The target is an Ead/Ea22-like family protein from Enterobacteriaceae.

Target sequence: MSNIDKRALREAAEKATPGRIGDRIDGSGSIKYQCFGNDGSLVLQTDHKNMEYGFIGENSEADELFFRMCDPATVLALLDELDAKDRRIAELELKLEAAEKRIAELEAREVKLPNPHAHLIWIQAGHAPDDYWDDVAVSHSEKDKCCDGSDRYPVYALWEIKEALSAIGINIAAAGKGEDS

Starting minibinder sequence: SSAREEPREIVRVLREHGAPFVLNREEMEEMLRFLAEEYGWSPERVARYRAAMDRFPDAPSVLRPSPDSDSPHLLFVPEEAAAFLREAAERR

Backbone model:
């Protein structure tokens, strides 16, 4: 396997005549053709006397086009884009690792509850003298709604909650066992 | 402190699951102390709830989340529902 020597390629492109290389222009006298940079500098010239010089062989037209399209400005832009993408990938990898760690922390505290004993709905509020008195009924349908339009409530005993907390490693003292023991 | 961790974790489960749970009198007294200290329930509010528990000694209390507050709501349930829920709570 070989790696692209991006440092050497960048250095070469930085020292080269800047900008796009134009289409070749047929020369006169002993000159076969010339290619100029955007600043008017002569970048390439071939000797007319040796008509086989320059881009020759079966793919010569494609070779010339590829050479001119890979001008220094184009190469530098591609290298800059690669560097920017590398930095972005590294940044995203760090964010992903942090997010995965946070998800694992939240999942470690997640409690799994068994099937509920019952579901309750609030069917009327405000008949008791205190604001802690709401009428409730046992719900037998997922379509039942509380009097305020909210969904019905699954109901558990406190010992079930304590068992679920204990199952995830939170040490909870048993409550309500009391004096019969 | 570990003394406060149990009620705080119980309230966390309540809020995360939105699941009311049934408390007996002893459990409710402990929860009232926690609510006074951590959620700022006034002594008057606590006393009102205790008076209600004395009026309905067989009714279990249900703790549910409040959508508008970190403080849970406490409810008494009607006797028919209370009997059903009390039986379920003691089944273990």
């Amino acid at each position: 396997m070989s790696n692209i020597d991006k440092r050497a390629l960048r250095e070469a492109a930085e020292k080269a005549t800047p900008g796009r290389i134009g289409d070749r222009i047929d020369g006169s006298g002993s000159i076969k053709y010339q290619c100029f940079g955007n600043d008017g500098s002569l970048v390439l010239q071939t000797d007319h006397k040796n008509m086989e010089y320059g881009f020759i062989g079966e793919n010569s037209e494609a070779d010339e086009l590829f050479f001119r399209m890979c001008d220094p400005a184009t190469v530098l832009a591609l290298l800059d884009e690669l560097d920017a993408k590398d930095r972005r990938i590294a940044e995203l990898e760090l964010k992903l690792e942090a997010a995965e760690k946070r998800i694992a922390e939240l999942e470690a505290r997640e409690v799994k509850l068994p099937n509920p004993h019952a579901h309750l709905i609030w069917i009327q509020a405000g008949h008791a003298p205190d604001d802690y008195w709401d009428d409730v009924a046992v719900s037998h349908s997922e379509k039942d709604k509380c009097c305020d339009g909210s969904d019905r409530y699954p109901v558990y005993a406190l010992w079930e909650i304590k068992e679920a907390l204990s199952a995830i490693g939170i040490n909870i003292a048993a409550a309500g066992k009391g004096e019969d023991s | 402190s570990s003394a406060r961790e149990e009620p705080r974790e119980i309230v966390r489960v309540l809020r995360e699951h939105g699941a009311p749970f049934v408390l007996n009198r002893e459990e409710m007294e402990e929860m009232l102390r926690f609510l006074a200290e951590e959620y700022g329930w006034s002594p008057e509010r606590v006393a009102r709830y205790r008076a209600a528990m004395d009026r309905f000694p067989d009714a279990p209390s249900v703790l549910r989340p409040s959508p508008d507050s970190d403080s849970p709501h406490l409810l008494f349930v009607p006797e028919e529902a209370a009997a059903f829920l009390r039986e379920a709570a003691e089944r273990r």

However plausible they look, the structures and binding effects described here are computed, not measured.

Q: Is Glu26Arg predicted to impair binding of this binder to the target?

A: No; predicted binding is about unchanged. Whether this position in the binder's helix 2 is negative or positive, no reliable bound arrangement emerges, so there are no contacts to compare. The starting design remains the parent sequence, the best so far and the base for the next step.

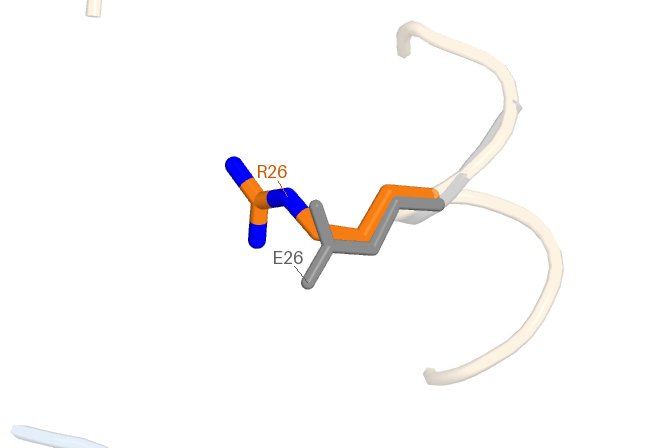
Glu26Arg, with the old binder laid onto the new pose, the old side chain gray and the new one orange; target residues, blue in close-ups, are too distant to appear. Each close-up shows one of several predicted models, with close polar atoms joined by dashes; only those that persist from model to model count as bonds in the text.

Q: Does the Pro20Ala/Pro65Ala variant retain less predicted affinity for the target than the parent sequence?

A: No, it is predicted to hold far more, and it becomes the parent sequence. The binder now docks in a defined way, with Ala20 in strand 1 forming backbone-to-backbone hydrogen bonds with target Pro154 and Tyr156. Ala65, in a binder loop, makes no lasting contact. Proline has no backbone NH to donate, so removing it plausibly lets strand 1 pair with the target's strand, although this step cannot separate the two mutations.

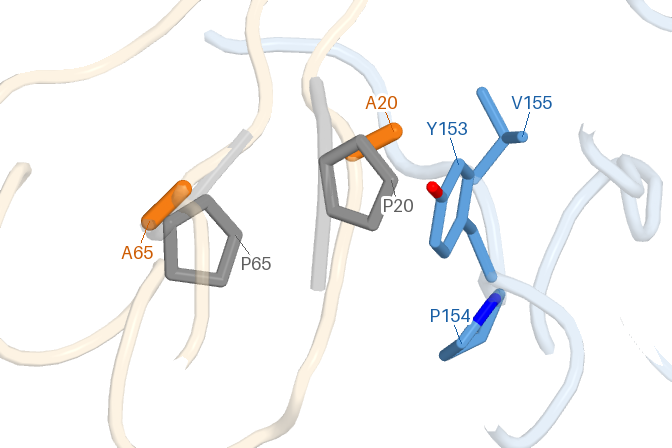
Pro20Ala/Pro65Ala, with target Tyr153, Pro154 and Val155.

Q: For binding to the target, is the Arg12Glu variant a predicted upgrade or downgrade?

A: A predicted downgrade, so it is dropped. Arg12, in the binder's helix 1, lies near the like charge of target Arg109 but also hydrogen-bonds to that residue's backbone. Glutamate forms no salt bridge in exchange and loses touch with the target, while binder Glu6 and Glu9 lose packing on target Lys162 and Leu165. The hydrogen bond seems to outweigh the repulsion.

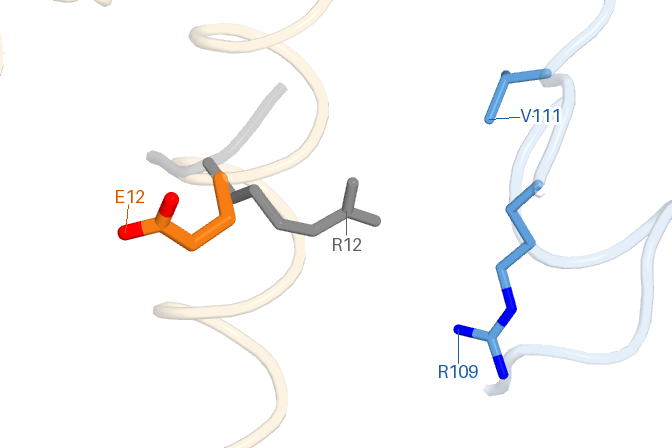
Arg12Glu, with target Arg109 and Val111.

Q: Is Arg12Gln/Ala20Thr expected to impair binding?

A: Yes, predicted binding is severely impaired, and neither mutation is kept. Binder Thr20 preserves the strand pairing and adds contact with target Tyr153. However, Gln12 gives up the hydrogen bond to target Arg109, and binder Glu9 loses its salt bridge to the same residue. A loosened helix 1 would fit the previous step, but threonine may share the blame.

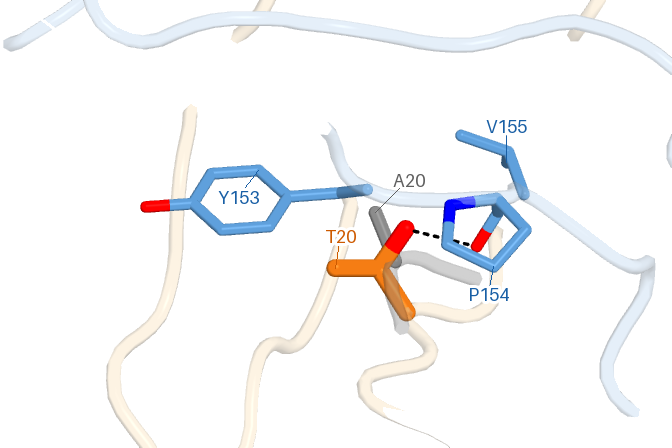
Ala20Thr, with target Tyr153, Pro154 and Val155.

Q: Does the Arg48Phe variant retain less computed affinity than the parent sequence?

A: No, its computed affinity is about the same, and the parent sequence stands. Arg48, in the binder's helix 3, forms a salt bridge with target Asp131, whereas phenylalanine rests against Asp130 and Tyr132 in the same target loop. The ring's packing appears to be an even trade for the charge pair.

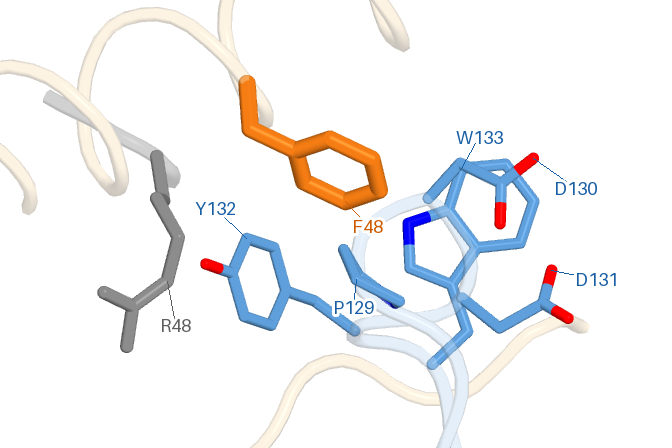
Arg48Phe, with the target stretch from Pro129 to Trp133.

Q: For modelled binding, is the Ala88Ile variant an upgrade or a downgrade?

A: A modelled upgrade, and it joins the parent sequence. Ala88, in the binder's helix 4, touches target His117 and hydrogen-bonds through its backbone to target Trp159. Isoleucine loses that bond but keeps the His117 contact and reaches target Ala157. The larger hydrophobic side chain probably fills this patch better, enough to offset some contacts lost elsewhere.

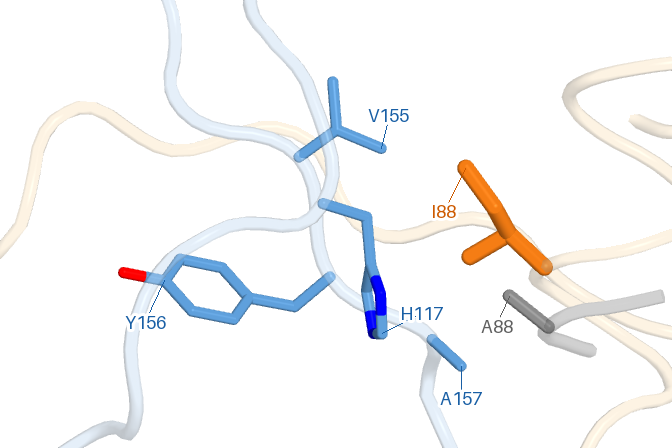
Ala88Ile, with target His117, Val155, Tyr156 and Ala157.

Q: Is Leu23Tyr predicted to impair binding?

A: Yes, predicted binding is impaired, so leucine stays. Leu23, in the binder's strand 1, sits against target Leu158. Tyrosine finds no stable partner, and the binder changes position. Its long, polar-tipped ring may fit poorly where two leucines meet.

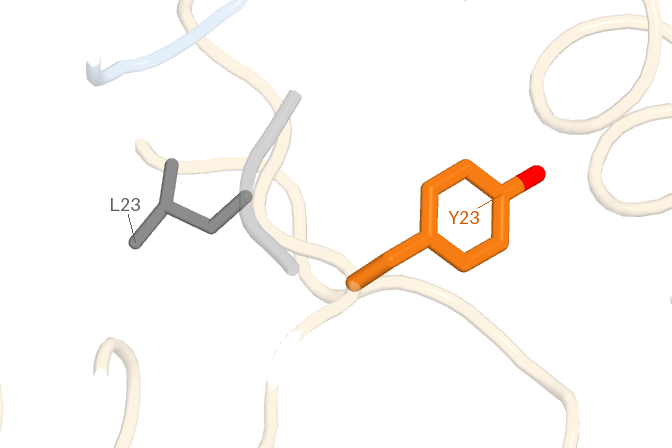
Leu23Tyr, with the old binder laid onto the new pose and no target residue near enough to draw.

Q: With Ile88 now in place, does the Arg12Glu variant retain less predicted affinity than the parent sequence?

A: Yes, it is predicted to retain far less, and it is dropped again. Binder Arg12 both leans on target Arg109 and bonds to its backbone, and glutamate does neither. The salt bridge from binder Glu9 to Arg109 also breaks, and the pose moves. Glutamate cannot donate a hydrogen bond to a backbone carbonyl, which may help explain the loss in both backgrounds.

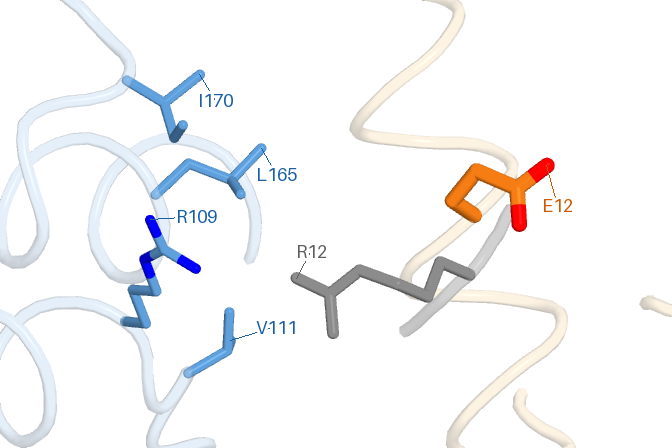
Arg12Glu, with target Arg109, Val111, Leu165 and Ile170.

Q: For binding to the target, is the Glu27Val variant a computed upgrade or downgrade?

A: A large computed downgrade, and it is discarded. Glu27, in the binder's helix 2, lies against target Leu158 and hydrogen-bonds to the backbone of target Trp159. With valine, the binder can no longer be placed with confidence. Valine's side chain cannot make that bond, and its branching suits helices less well. Either could contribute.

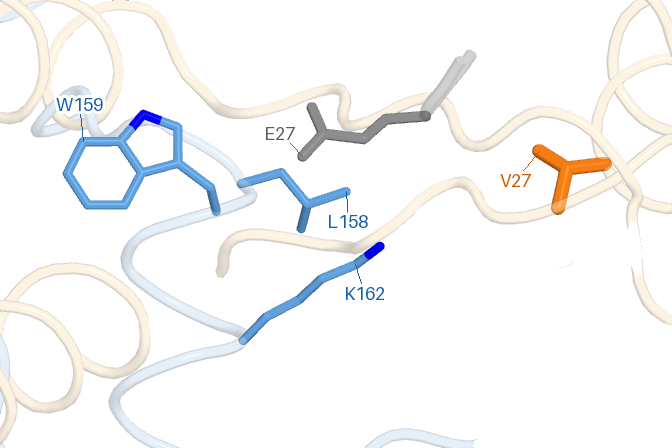
Glu27Val laid onto the earlier design's pose, with target Leu158, Trp159 and Lys162.

Q: Does Ala3Arg impair modelled binding?

A: Yes, modelled binding suffers, and alanine stays. Ala3, early in the binder's helix 1, has no regular target partner, and arginine only grazes target Glu179. Elsewhere, binder Phe21, Phe76 and Val77 lose packing while other contacts appear. The local contacts do not explain the result.

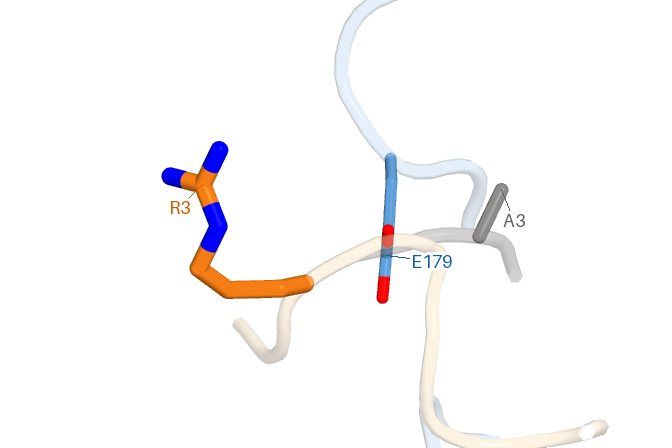
Ala3Arg, with the old binder laid onto the new pose, beside target Glu179.

Q: Does the Glu9Phe variant retain less expected affinity than the parent sequence?

A: Yes, it is expected to retain less, so it is set aside. Glu9, in the binder's helix 1, pairs its charge with target Arg109 while lying against target Leu165 and Ile170. Phenylalanine keeps that packing and extends it to target Leu106 and Glu107, but forfeits the salt bridge. Here, broader contact apparently cannot replace a well-placed charge.

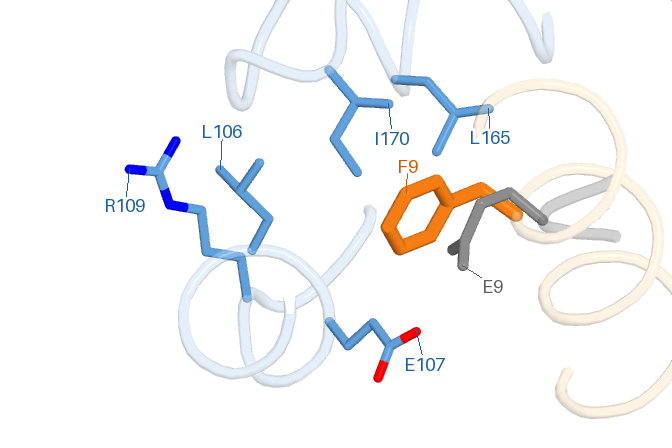
Glu9Phe, with target Leu106, Glu107, Arg109, Leu165 and Ile170.

Q: For predicted binding, is the Met28Ala/Pro78Asn variant an upgrade or a downgrade?

A: A predicted upgrade, and both mutations enter the parent sequence. Position 28, in the binder's helix 2, makes no persistent contact either way. In a binder loop, Pro78 simply rests on target Val136, whereas Asn78 hydrogen-bonds to the backbones of target Asp134 and Val136 and touches Asp135 between them. Binder Phe76 also gains a backbone bond with Asp134. Replacing proline likely lets this loop pair with the target strand, though Met28Ala may contribute indirectly.

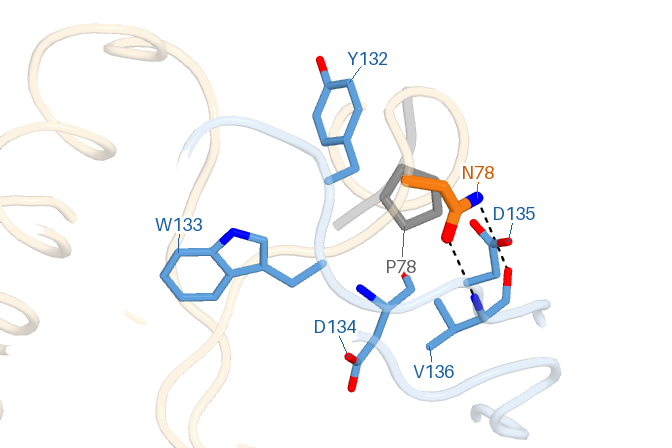
Pro78Asn, with the target stretch from Tyr132 to Val136.

Q: Is Glu9Phe/Val77Ser predicted to impair binding?

A: Yes, predicted binding is greatly impaired, and the parent sequence stands. This time binder Phe9 has no consistent partner, the pose changes, and binder Arg12 also lets go of target Arg109. In the binder's loop, the small, polar Ser77 loses valine's contact with target Val136. Disturbing two separate patches may explain why the drop exceeds that of Glu9Phe alone, although the parent sequence differs too.

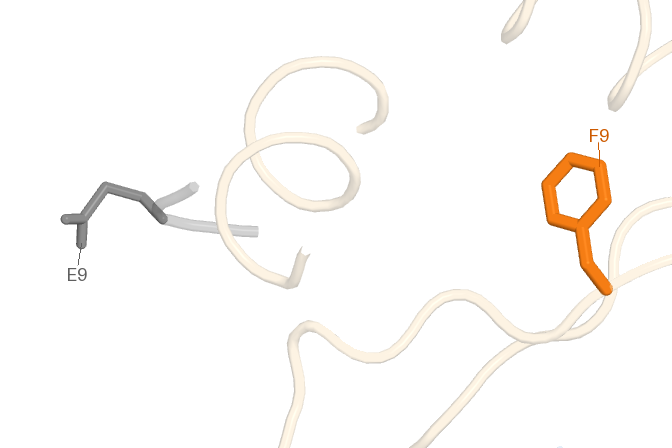
Glu9Phe, with the old binder laid onto the new pose and no target residue within drawing range.

Q: Does the Phe21Trp/Phe76Tyr variant retain less modelled affinity than the parent sequence?

A: Yes, its modelled affinity is far lower, and neither mutation is kept. Phe21, in the binder's strand 1, nestles among target Tyr156, Leu158 and Ile161; tryptophan trades Tyr156 for Ala157. Binder Tyr76 keeps target Trp133 and adds Tyr132, but loses the backbone bond to Asp134. The binder shifts, and its Val22 loses a backbone bond to target Leu158. The larger rings may disturb backbone pairing, though their effects cannot be separated.

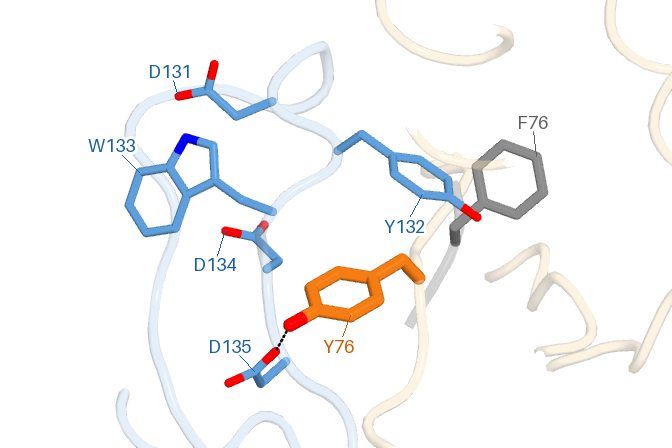
Phe76Tyr, with the target stretch from Asp131 to Asp135.

Q: For binding to the target, is the Glu27Trp/Arg92Phe variant an expected upgrade or downgrade?

A: An expected downgrade, so it is dropped. Binder Trp27 still meets target Leu158 and reaches Ile172 and Ala175. At the binder's C-terminus, Phe92 keeps contact with target Trp159 and adds His117. Yet the binder repositions, and its Glu6 and Ile10 come off target Lys162. The added bulk may win local contacts at the expense of the overall fit.

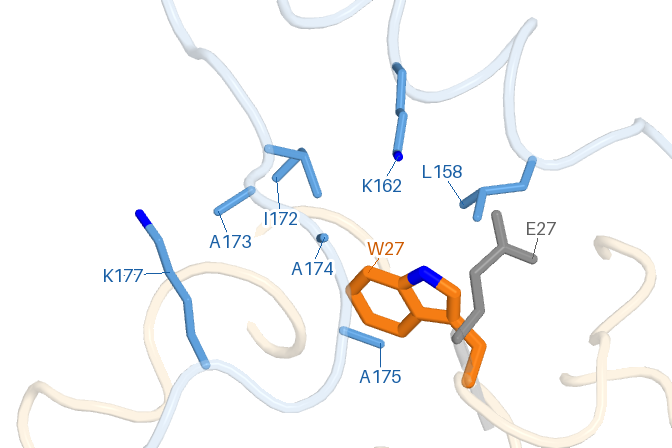
Glu27Trp, with target residues including Leu158, Lys162, Ile172 and Ala175.

Q: Does Arg48Asn/Phe56Leu impair computed binding?

A: No; computed binding is left about intact, and the parent sequence is unchanged. Binder Arg48 now only brushes target Pro129, and Phe56, in a binder loop, only brushes target Asp131. Asn48 gains packing and a backbone hydrogen bond with target Tyr132, while Leu56 stays clear. As with Arg48Phe, this edge of the interface seems tolerant.

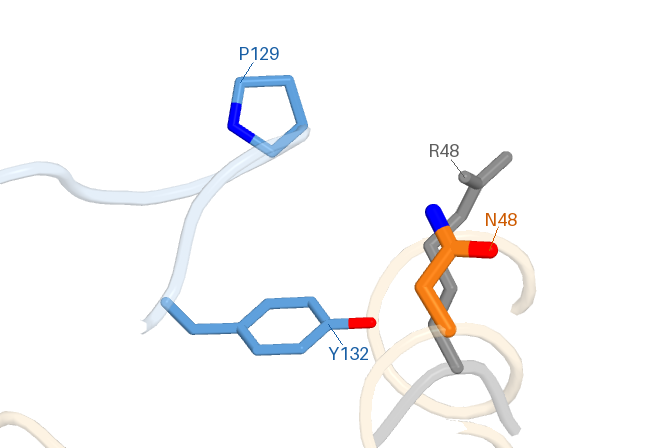
Arg48Asn, with target Pro129 and Tyr132.

Q: Does the Tyr49Leu/Val77Ala variant retain less predicted affinity than the parent sequence?

A: Yes, it is predicted to retain less, and it is not kept. Tyr49, in the binder's helix 3, has no settled target contact, and leucine just skims target Pro129. Binder Ala77 scarcely reaches target Val136, where valine sits snugly, and the salt bridge from binder Glu30 to target Lys162 disappears. Both variants that shrink Val77 fare worse, suggesting that its bulk matters, but each carries a second mutation.

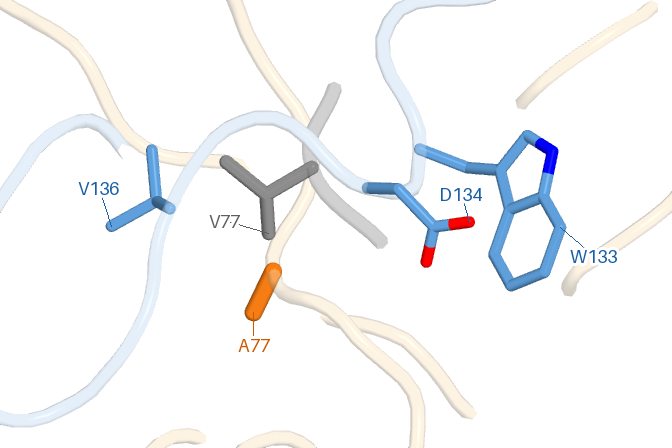
Val77Ala, with target Trp133, Asp134 and Val136.

The best design overall carries Pro20Ala/Met28Ala/Pro65Ala/Pro78Asn/Ala88Ile. It ranks far above the start, and its interface is predicted with confidence.

Final sequence: SSAREEPREIVRVLREHGAAFVLNREEAEEMLRFLAEEYGWSPERVARYRAAMDRFPDAPSVLRASPDSDSPHLLFVNEEAAAFLREIAERR

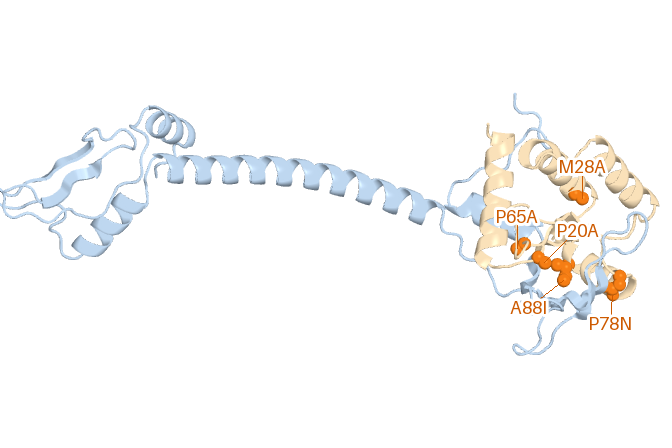
The whole final complex, with the target pale blue, the binder pale orange and side chains that differ from the start as orange spheres.

The predictions favor a binder that pairs its backbone with two target segments: binder Ala20 and Val22 along target Pro154 to Leu158, and binder Phe76 and Asn78 along target Asp134 to Val136. Proline at binder positions 20 and 78 appears best avoided, although each was replaced alongside another mutation.

Around that pairing, they favor hydrophobic side chains of fitting size: binder Phe21 and Leu23 on target Leu158, binder Val77 on target Val136, and binder Ile88 on target His117 and Ala157. They also favor binder Glu9 and Arg12 together at target Arg109, one for its charge and one for its backbone, and glutamate at binder position 27. Binder position 48 accepts varied chemistry.

The predictions argue against enlarging the binder's rings at 21 and 76 together, putting tyrosine at 23, shrinking Val77, trading the Glu9 salt bridge for aromatic packing, or reversing Arg12 merely because a like charge is nearby.